Client: The target is a bacterial histidine phosphatase family protein: MRIVLLRHGKPDVPELGRLRASELRHWIKLYNSAGLKRSQRPSDKAVEIAVGCNAVVCSDLPRSIESAEMLGVEVVDFEASIFREMELPSANWPSPKLPLNVWAVLFRVLWFLGYSSNGESLREARLRALSGASRLEVIAEKHGSVILIGHGFLNRSIAKALLKSGWAGPLDPGKNHWGFGVYERSTAR

The starting minibinder is: MSKKEEQDQFLEKLFKILKDFLGLDEEEKEDYDEVFEMIKKEFKNDEEVFEKAYKFLKKIFKSKAYKDFLYYILFNPKFYDDYIF

Backbone model:
């Protein structure tokens, strides 16, 4: 049995200037509605591994679904919000303007430390990743192989769950757009 | 030292590391200081969150692995969408 965890391609979003903390939620909404930058293509290896899987799973976000199209997948078997990226928190602070990458790092650090007043907590995200891993295992048992065209943080947590439940594969499923990790488990018990 | 004073010291240490990692310059120092003060207030308003953060920070700061944690896994600005999406 095989599970492939692949990260979606590069989203096509406008270049970000400086923004206030309170504006971050708006930019996240734009990012979540964005499609892919079509000029940034998957490798031949990524295409080959995706087409070779018997079942294809996406999140319900456009960047996941469009990545399946660009990989040459004809049918997406499952689209589900359970496979969305781990939420980044936001705040309505009166703040100066800072670059988006600064806000992204700061809020992700805060989220890892437990700040989630307006969104999904680290604990909730870990439980969702466990549920996602279990669902992929069921699909892999039924179909022999499955690819999740998913998201960086959630894929990493799913990978940890798979390794703990006896799958063999890399600790890190890959950070780059179109990056992937392959997880295998014997069908014989 | 009071629990509040101890917590402030750990937050200040974290913010110093973040400032160094992000490459903050002198011209933006006041903006970053203002943001870090807002973050300190947010942590103090949720005592359970702060206790978890305090325990985690103590482990990270005692470990030689904190550079790998900061640089490669959590705090690599080149791949900021790895931290958002």
């Amino acid at each position: 049995m095989r599970i492939v965890l692949l990260r979606h391609g590069k989203p096509d979003v406008p270049e970000l200037g400086r923004l206030r903390a309170s504006e971050l939620r708006h930019w996240i909404k734009l990012y979540n509605s964005a499609g892919l930058k079509r000029s940034q293509r998957p490798s031949d290896k990524a295409v080959e591994i995706a087409v070779g899987c018997n079942a294809v799973v996406c999140s319900d976000l456009p960047r996941s679904i469009e990545s399946a199209e660009m990989l040459g997948v004809e049918v997406v078997d499952f689209e589900a919000s359970i496979f969305r990226e781990m939420e980044l928190p936001s705040a309505n602070w009166p703040s100066p303007k800072l670059p988006l990458n600064v806000w992204a790092v700061l809020f992700r650090v805060l989220w890892f430390l437990g700040y989630s007043s307006n969104g999904e907590s680290l604990r909730e995200a870990r439980l969702r990743a466990l549920s996602g891993a279990s669902r992929l295992e069921v699909i892999a048992e039924k179909h022999g192989s499955v690819i999740l065209i998913g998201h960086g943080f959630l894929n990493r947590s799913i990978a940890k769950a798979l390794l703990k439940s006896g799958w063999a594969g890399p600790l890190d499923p890959g950070k780059n757009h179109w990056g992937f990790g392959v997880y295998e488990r014997s069908t014989a018990r | 030292m009071s629990k509040k004073e101890e917590q402030d010291q750990f937050l200040e240490k974290l913010f110093k590391i973040l400032k160094d990692f992000l490459g903050l310059d002198e011209e933006e120092k006041e903006d970053y200081d203002e943001v870090f003060e807002m973050i300190k207030k947010e942590f103090k308003n949720d005592e359970e969150v702060f206790e978890k953060a305090y325990k985690f920070l103590k482990k990270i700061f005692k470990s030689k692995a904190y550079k790998d944690f900061l640089y490669y896994i959590l705090f690599n600005p080149k791949f900021y969408d790895d931290y958002i999406f």

Consultant: Every structure and outcome here is a computed prediction, not a laboratory measurement.

Client: Does L18S+L57V+F85L make the binder bind the target better?

Consultant: No, it is predicted to bind worse, so the starting design stays as the parent. Binder Leu18 rests against target Val109, Leu57 against target Leu113, and Phe85 against target Ile28 and Tyr31. Each edit shrinks a hydrophobic side chain, which may explain why the variant has no reliable placement.

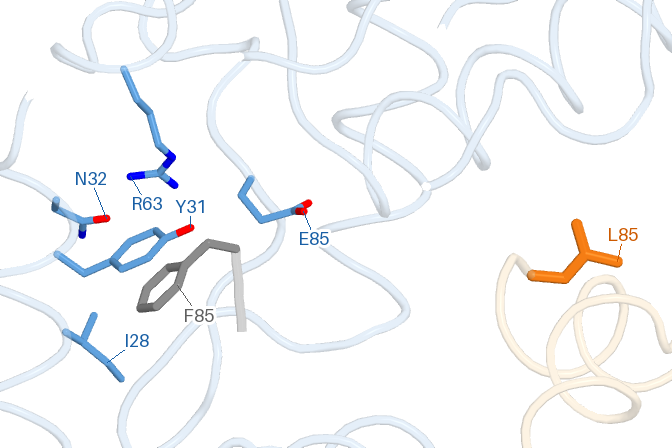
F85L, overlaid on the parent's pose near target Ile28 and Tyr31, with the old side chain gray, the new one orange and target residues blue. Here and below, any dashes link polar atoms that lie close in one sampled model; some don't hold up in repeat predictions, and the text doesn't count them.

Client: Is V49L+I73T+D81Y a favourable change?

Consultant: Yes, highly favourable in the prediction, and it becomes the parent. In the binder's third helix, Leu49 keeps valine's contact with target Gly114 and also reaches Tyr115. Binder Thr73 meets target Phe112, where isoleucine had no lasting partner. Binder Asp81 only grazed target His177, whereas Tyr81 lies against target Leu100 and Asn101. Binder Glu42 also gains a hydrogen bond to target Trp93, while binder Phe56 leaves target Phe112 and binder Tyr72 leaves target Lys175. Better hydrophobic coverage probably helps, though no single edit can take the credit.

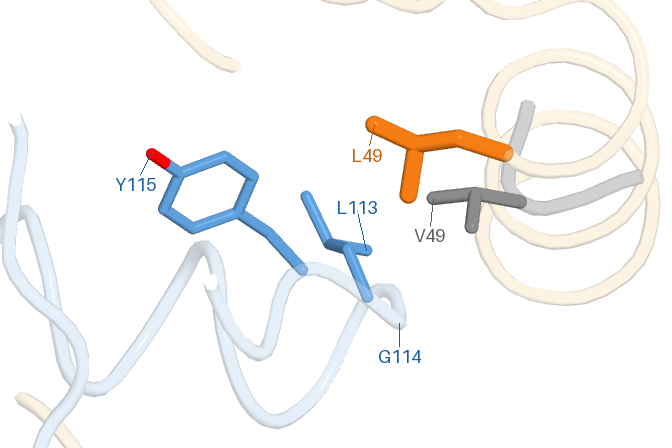
V49L beside target Leu113, Gly114 and Tyr115.

Client: What would you expect from Y32P+F56Y+N76I?

Consultant: Expect much weaker binding, with no dependable pose. The parent stays. Binder Tyr32 covers target Leu98 and Val102 from the second helix; proline removes that ring and tends to break helices. F56Y adds a polar hydroxyl near target Leu113, while binder Asn76 sits in a loop without steady target contact. Proline is the likeliest culprit on chemical grounds.

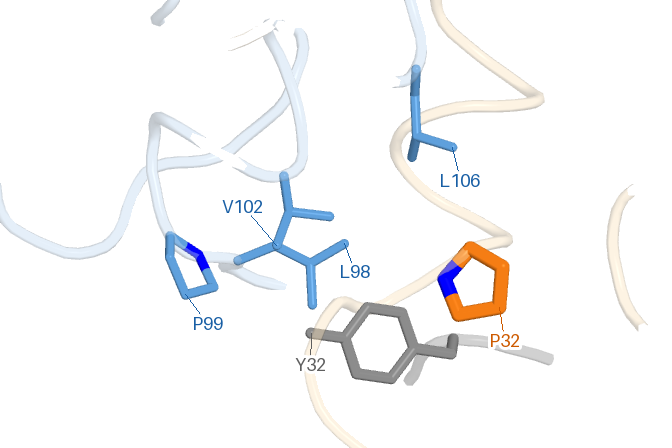
Y32P, overlaid on the parent's pose near target Leu98 and Val102.

Client: True or false: L14M+V35Y+F79Y would cost the binder some binding.

Consultant: True, a large loss is predicted, and the edits are dropped. Binder Val35 nestles among target Pro96, Leu98 and Trp103, where tyrosine may be too bulky. Binder Leu14 only brushes the target and Phe79 has no stable contact. The variant's own pose is too uncertain to confirm any crowding.

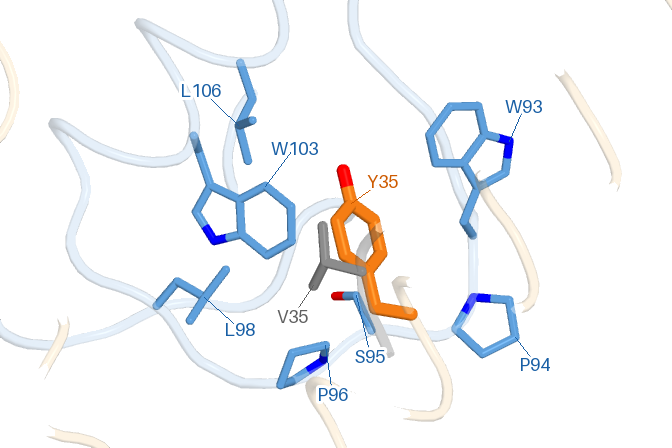
V35Y among target Pro96, Leu98 and Trp103.

Client: Does L74N+F79N improve binding?

Consultant: No, predicted binding falls sharply and the parent stands. Binder Leu74, in the fourth helix, leans on target Val109, which offers asparagine's amide no side-chain hydrogen bond. That mismatch could explain the loss of a clear pose, although binder Phe79 might matter indirectly.

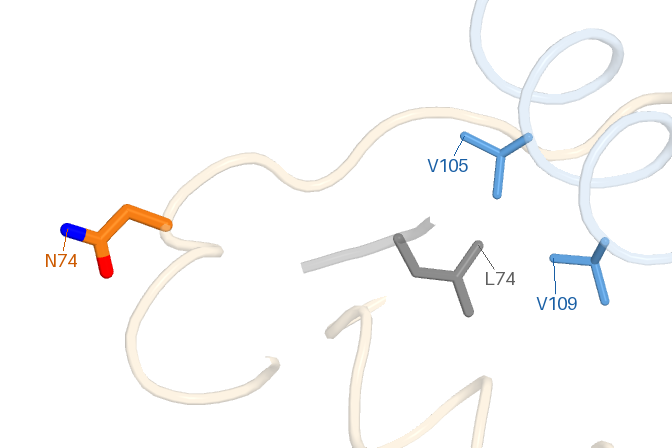
L74N, overlaid on the parent's pose near target Val105 and Val109.

Client: Would E28D+I39W+N76A be favourable?

Consultant: No, the prediction is strongly unfavourable, so the parent is kept. Binder Ile39 fits against target Trp93 and Leu110, and tryptophan needs far more room. E28D keeps the charge but shortens the binder side chain that forms a salt bridge with target Arg18. Either could be why no convincing complex emerges; binder Asn76 has no regular contact to lose.

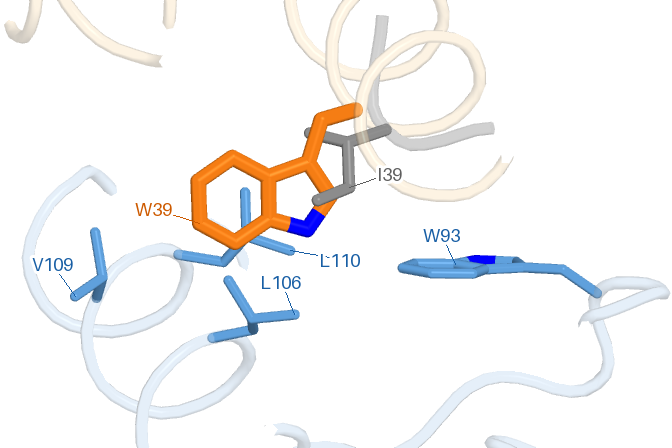
I39W near target Trp93 and Leu110.

Client: What should I expect from I39L+D82H+I84V?

Consultant: Expect far weaker binding and an unresolved pose, so none of this is kept. Leucine changes the branching of binder Ile39 beside target Trp93 and Leu110. In the fifth helix, binder Asp82 touches target His177 and makes a backbone hydrogen bond with target Arg7; histidine removes a negative charge near that arginine. Valine trims binder Ile84, which meets target Leu88, Ala104 and Phe153. Their effects cannot be separated here.

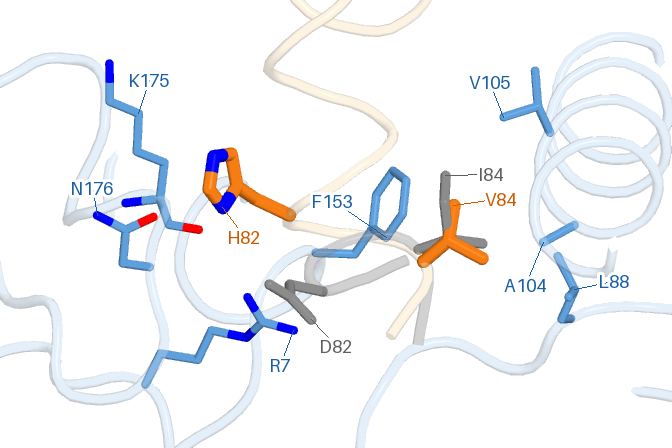
D82H and I84V near target Arg7, Leu88, Ala104 and Phe153.

Client: True or false: F36Q+N76H+F85L would weaken binding.

Consultant: True, it is predicted to weaken greatly, leaving the parent in place. Glutamine makes binder Phe36 polar where it meets target Leu106. The binder's terminal Phe85 now sits among target Trp27, Ile28, Tyr31, Leu88 and Ala104, a pocket leucine would probably fill less well. Binder Asn76 has no settled partner. As in the earlier trial containing F85L, the variant cannot be placed with confidence.

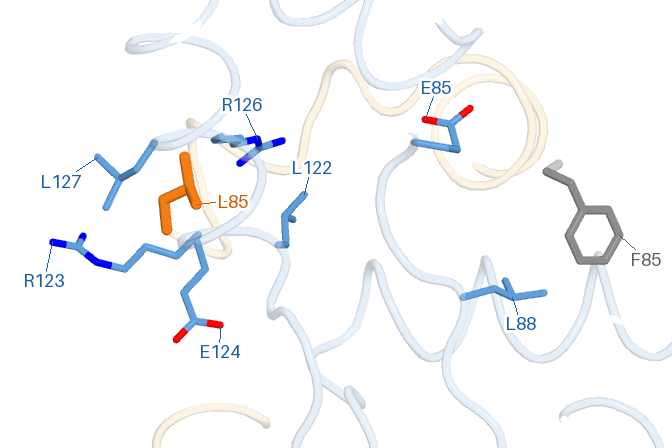
F85L, overlaid on the parent's pose, with target Glu85, Leu88 and Arg123.

Client: Does E28K+K52E+Y81H bind better?

Consultant: No, it is modelled as much worse, without a trustworthy pose, and is discarded. E28K turns the binder's salt bridge with target Arg18 into a likely repulsion. Histidine offers less hydrophobic surface than binder Tyr81 to target Leu100 and Asn101. K52E reverses a binder charge that only skims target Leu113.

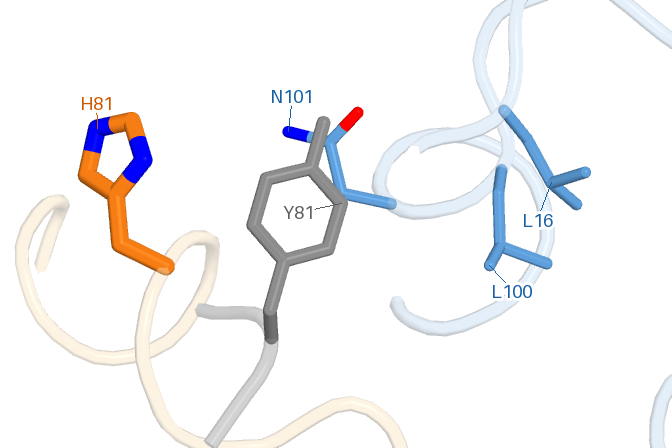
Y81H beside target Leu100 and Asn101.

Client: Is E42L+D82Q+I84V favourable?

Consultant: No, it is computed to be very unfavourable, and the parent remains. Leucine cannot make binder Glu42's side-chain hydrogen bond to target Trp93. Glutamine neutralises binder Asp82 near target Arg7, and valine again shortens binder Ile84. The lost polar interactions may matter, but the variant's contacts are too uncertain to tell.

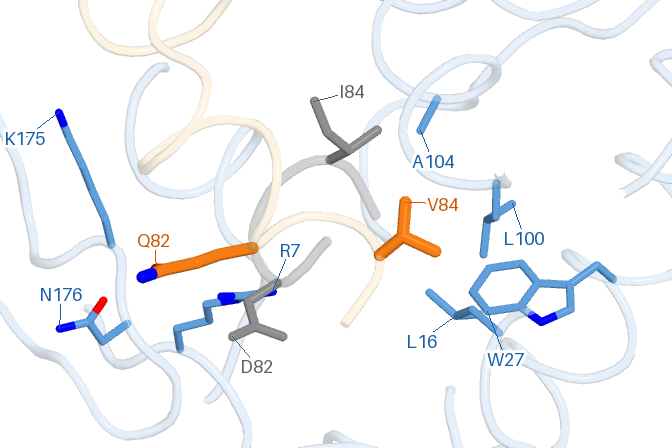
I84V and D82Q, overlaid on the parent's pose near target Arg7 and Ala104.

Client: What would E28Q+F36H+E42F do?

Consultant: Expect a steep drop in binding, so the parent carries on. Binder Glu28 loses the charge that pairs with target Arg18, Phe36 becomes more polar beside target Leu106, and Glu42 trades its hydrogen bond to target Trp93 for a bulky ring. No firm pose results, and any of these could be responsible.

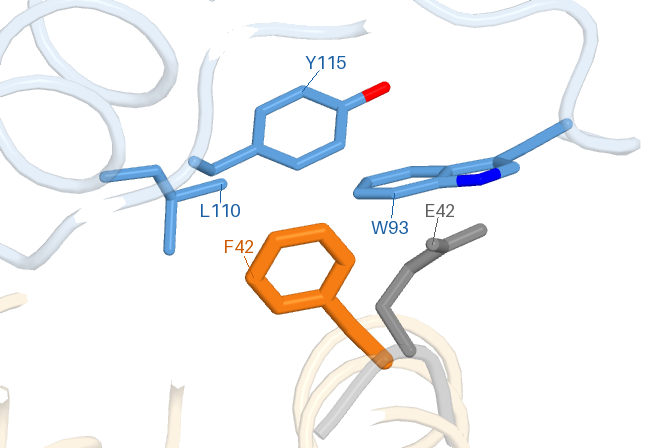
E42F near target Trp93, Leu110 and Tyr115.

Client: True or false: F43L+I84V would cost some binding.

Consultant: False, a large gain is predicted, and this is the new parent. Binder Leu43 touches target Leu110 and Leu113, as phenylalanine did. Binder Val84 holds no steady contact, giving up isoleucine's packing and its backbone hydrogen bond to target Arg108. Elsewhere, binder Phe15 reaches target Leu106 as binder Phe36 leaves it, and binder Asp25 forms a salt bridge with target Arg18. The binder may settle differently, but the edited residues' contacts don't explain the gain. Evidently I84V is not always harmful.

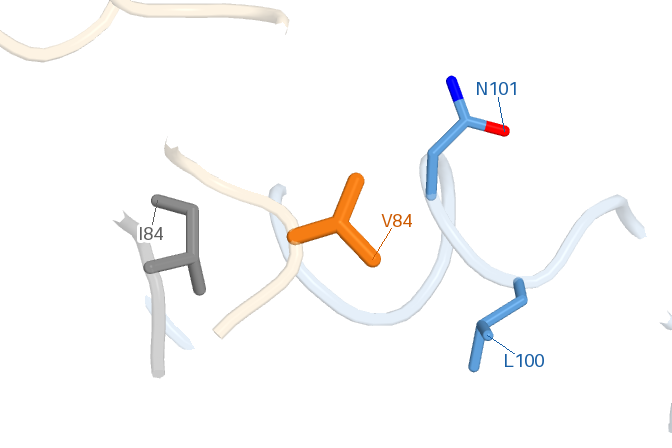
I84V near target Leu100 and Asn101, with the old binder overlaid on the new pose.

Client: Does D25T+M38I+F79N help binding?

Consultant: Yes, predicted binding goes up, and all three edits join the parent. Binder Ile38 keeps methionine's contacts with target Trp93 and Ser95, using a less flexible side chain. Binder Thr25 gives up the salt bridge to target Arg18, and Asn79 loses a contact that phenylalanine had acquired with target Lys175. However, binder Phe75 now meets that lysine, and binder Tyr83 leaves target Phe153 and hydrogen-bonds to target Asn176. The benefit may be indirect. Tolerance of F79N here also points to L74N as the earlier problem, though the parent has changed.

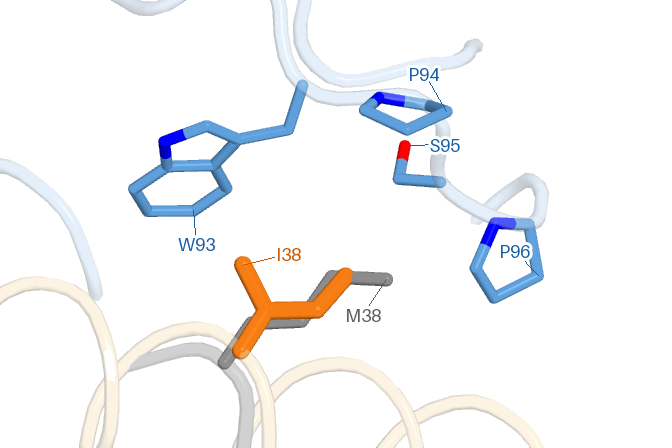
M38I beside target Trp93 and Ser95.

Client: Would L18Q+V35E+L74M be a favourable change?

Consultant: No, it is predicted to be highly unfavourable and is not kept. Binder Leu18 and Leu74 both now rest on target Val105; glutamine adds polarity there and methionine flexibility. V35E puts a charge among target Pro96, Leu98 and Trp103. The pose becomes unreliable, as it did with tyrosine at binder position 35, suggesting that this spot suits a small hydrophobic residue.

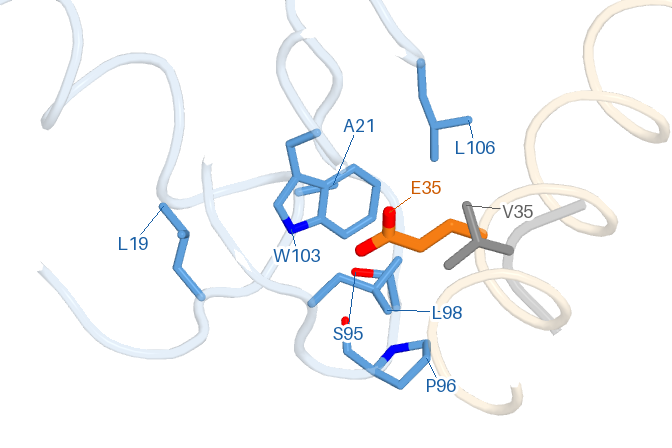
V35E, overlaid on the parent's pose near target Pro96, Leu98 and Trp103.

Client: What do you expect of D31T+E34D+Y71S?

Consultant: Expect much weaker binding, with the parent retained. Binder Asp31 forms a salt bridge with target Arg18 and lies against target Pro96 and Leu98; threonine cannot supply that charge. E34D shortens the binder's reach toward target Pro96, while binder Tyr71 scarcely meets target Lys175. The salt bridge is a plausible cause, but there is no clear pose to check.

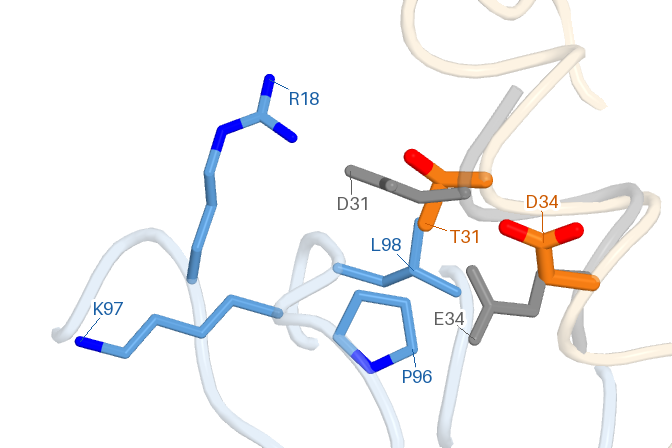
D31T and E34D near target Arg18, Pro96 and Leu98.

Client: True or false: Y71D+L74I+V84I would lose binding.

Consultant: False, predicted binding stays about the same, so the parent is unchanged. Binder Ile74 keeps target Val105 and adds Arg108 and Val109. In the parent, binder Val84 has settled against target Ala104, Arg108 and Phe153, with a backbone hydrogen bond to Arg108; isoleucine keeps only Ala104. Binder Asp71 grazes target Lys175 as tyrosine did. Gains and losses may cancel.

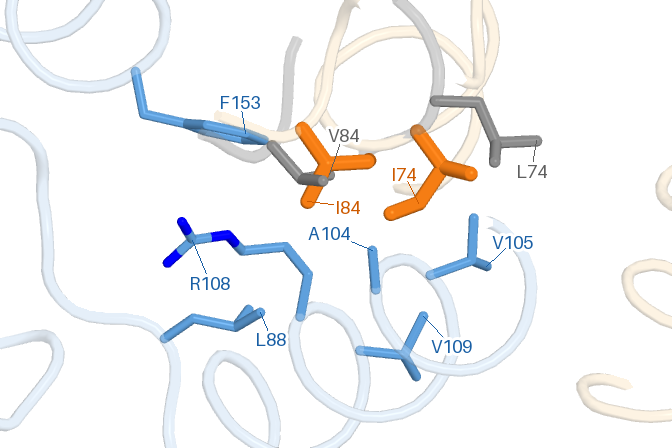
V84I and L74I near target Ala104, Val105, Arg108 and Val109.

Client: Does L18S+Y80L bind better?

Consultant: No, the prediction is far worse, and both edits are dropped. Serine removes most of the binder side chain covering target Val105. Binder Tyr80 spreads across target Ala104, Val105 and Arg108, and leucine lacks its broad ring. Thinning both contacts on the same target helix could explain why no secure pose remains.

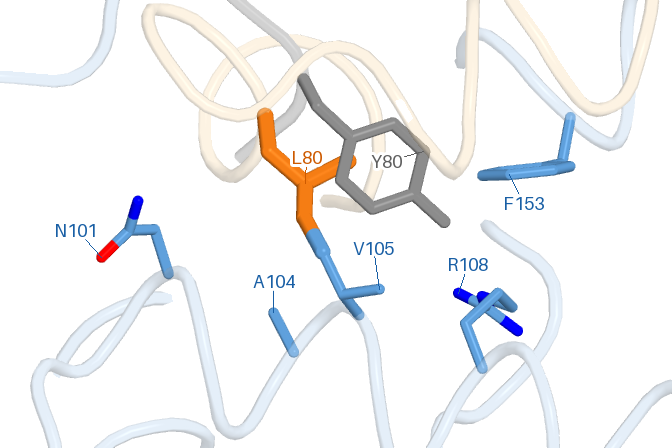
Y80L near target Ala104, Val105 and Arg108.

Client: Is L43I+T73I+Y83R favourable?

Consultant: It is predicted to be neutral, so the parent stays. Binder Ile43 only brushes target Leu110, which leucine pressed against. Binder Ile73 keeps threonine's contact with target Phe112 and adds Arg108, Val109 and Phe153. Binder Arg83 loses tyrosine's contacts with target Arg7, Lys175 and Asn176, perhaps repelled by the positive charges. Better packing at binder position 73 may offset those losses.

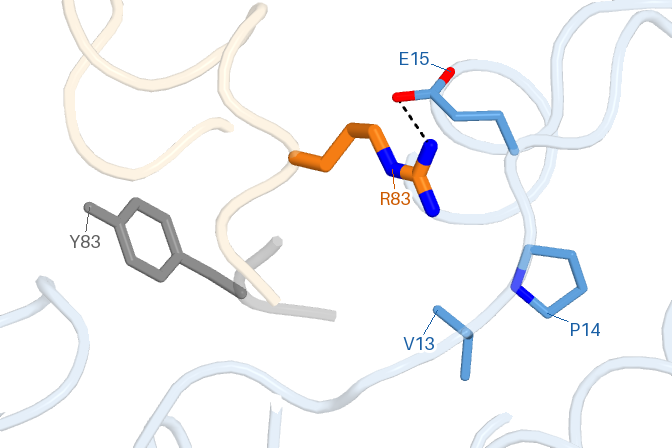
Y83R with target Val13, Pro14 and Glu15, the old binder overlaid on the new pose.

Client: Which design is best overall?

Consultant: The one carrying D25T+M38I+F43L+V49L+I73T+F79N+D81Y+I84V. It has a confidently modelled interface and is predicted to bind far better than the start: MSKKEEQDQFLEKLFKILKDFLGLTEEEKEDYDEVFEIIKKELKNDEELFEKAYKFLKKIFKSKAYKDFLYYTLFNPKNYYDYVF

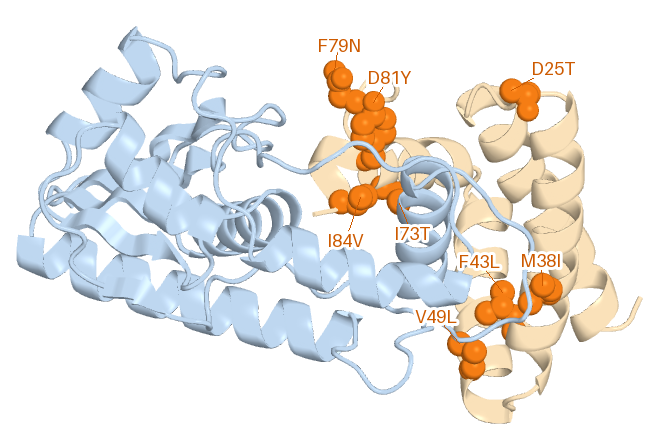
The final complex, with the target pale blue, the binder pale orange and side chains that differ from the start as orange spheres.

Client: What does this target want from a binder?

Consultant: The predictions favour broad hydrophobic coverage of the target helix from Leu100 to Leu113 and the loop from Trp93 to Pro99. Binder Phe15, Leu18, Leu22, Tyr32, Leu43, Phe56, Leu57 and Tyr80 cover that helix, with leucine or isoleucine at position 74. Compact, branched binder Val35, Ile38 and Ile39 suit the loop, and Leu49 reaches target Tyr115.

At the binder's tail, they favour aromatic Tyr81 and Phe85, with Val84 against target Ala104 and Phe153. Around the edges, they favour acidic binder residues near target Arg18, notably Glu27, Glu28 and Asp31, along with binder Asp82 near target Arg7 and binder Glu42 beside target Trp93.

They argue against polar residues at binder positions 18, 35, 36 and 74, large rings at 35 and 39, proline in the second helix, and removing the charge at 28, 31, 42 or 82. Since edits always came in groups, each of these preferences is an inference.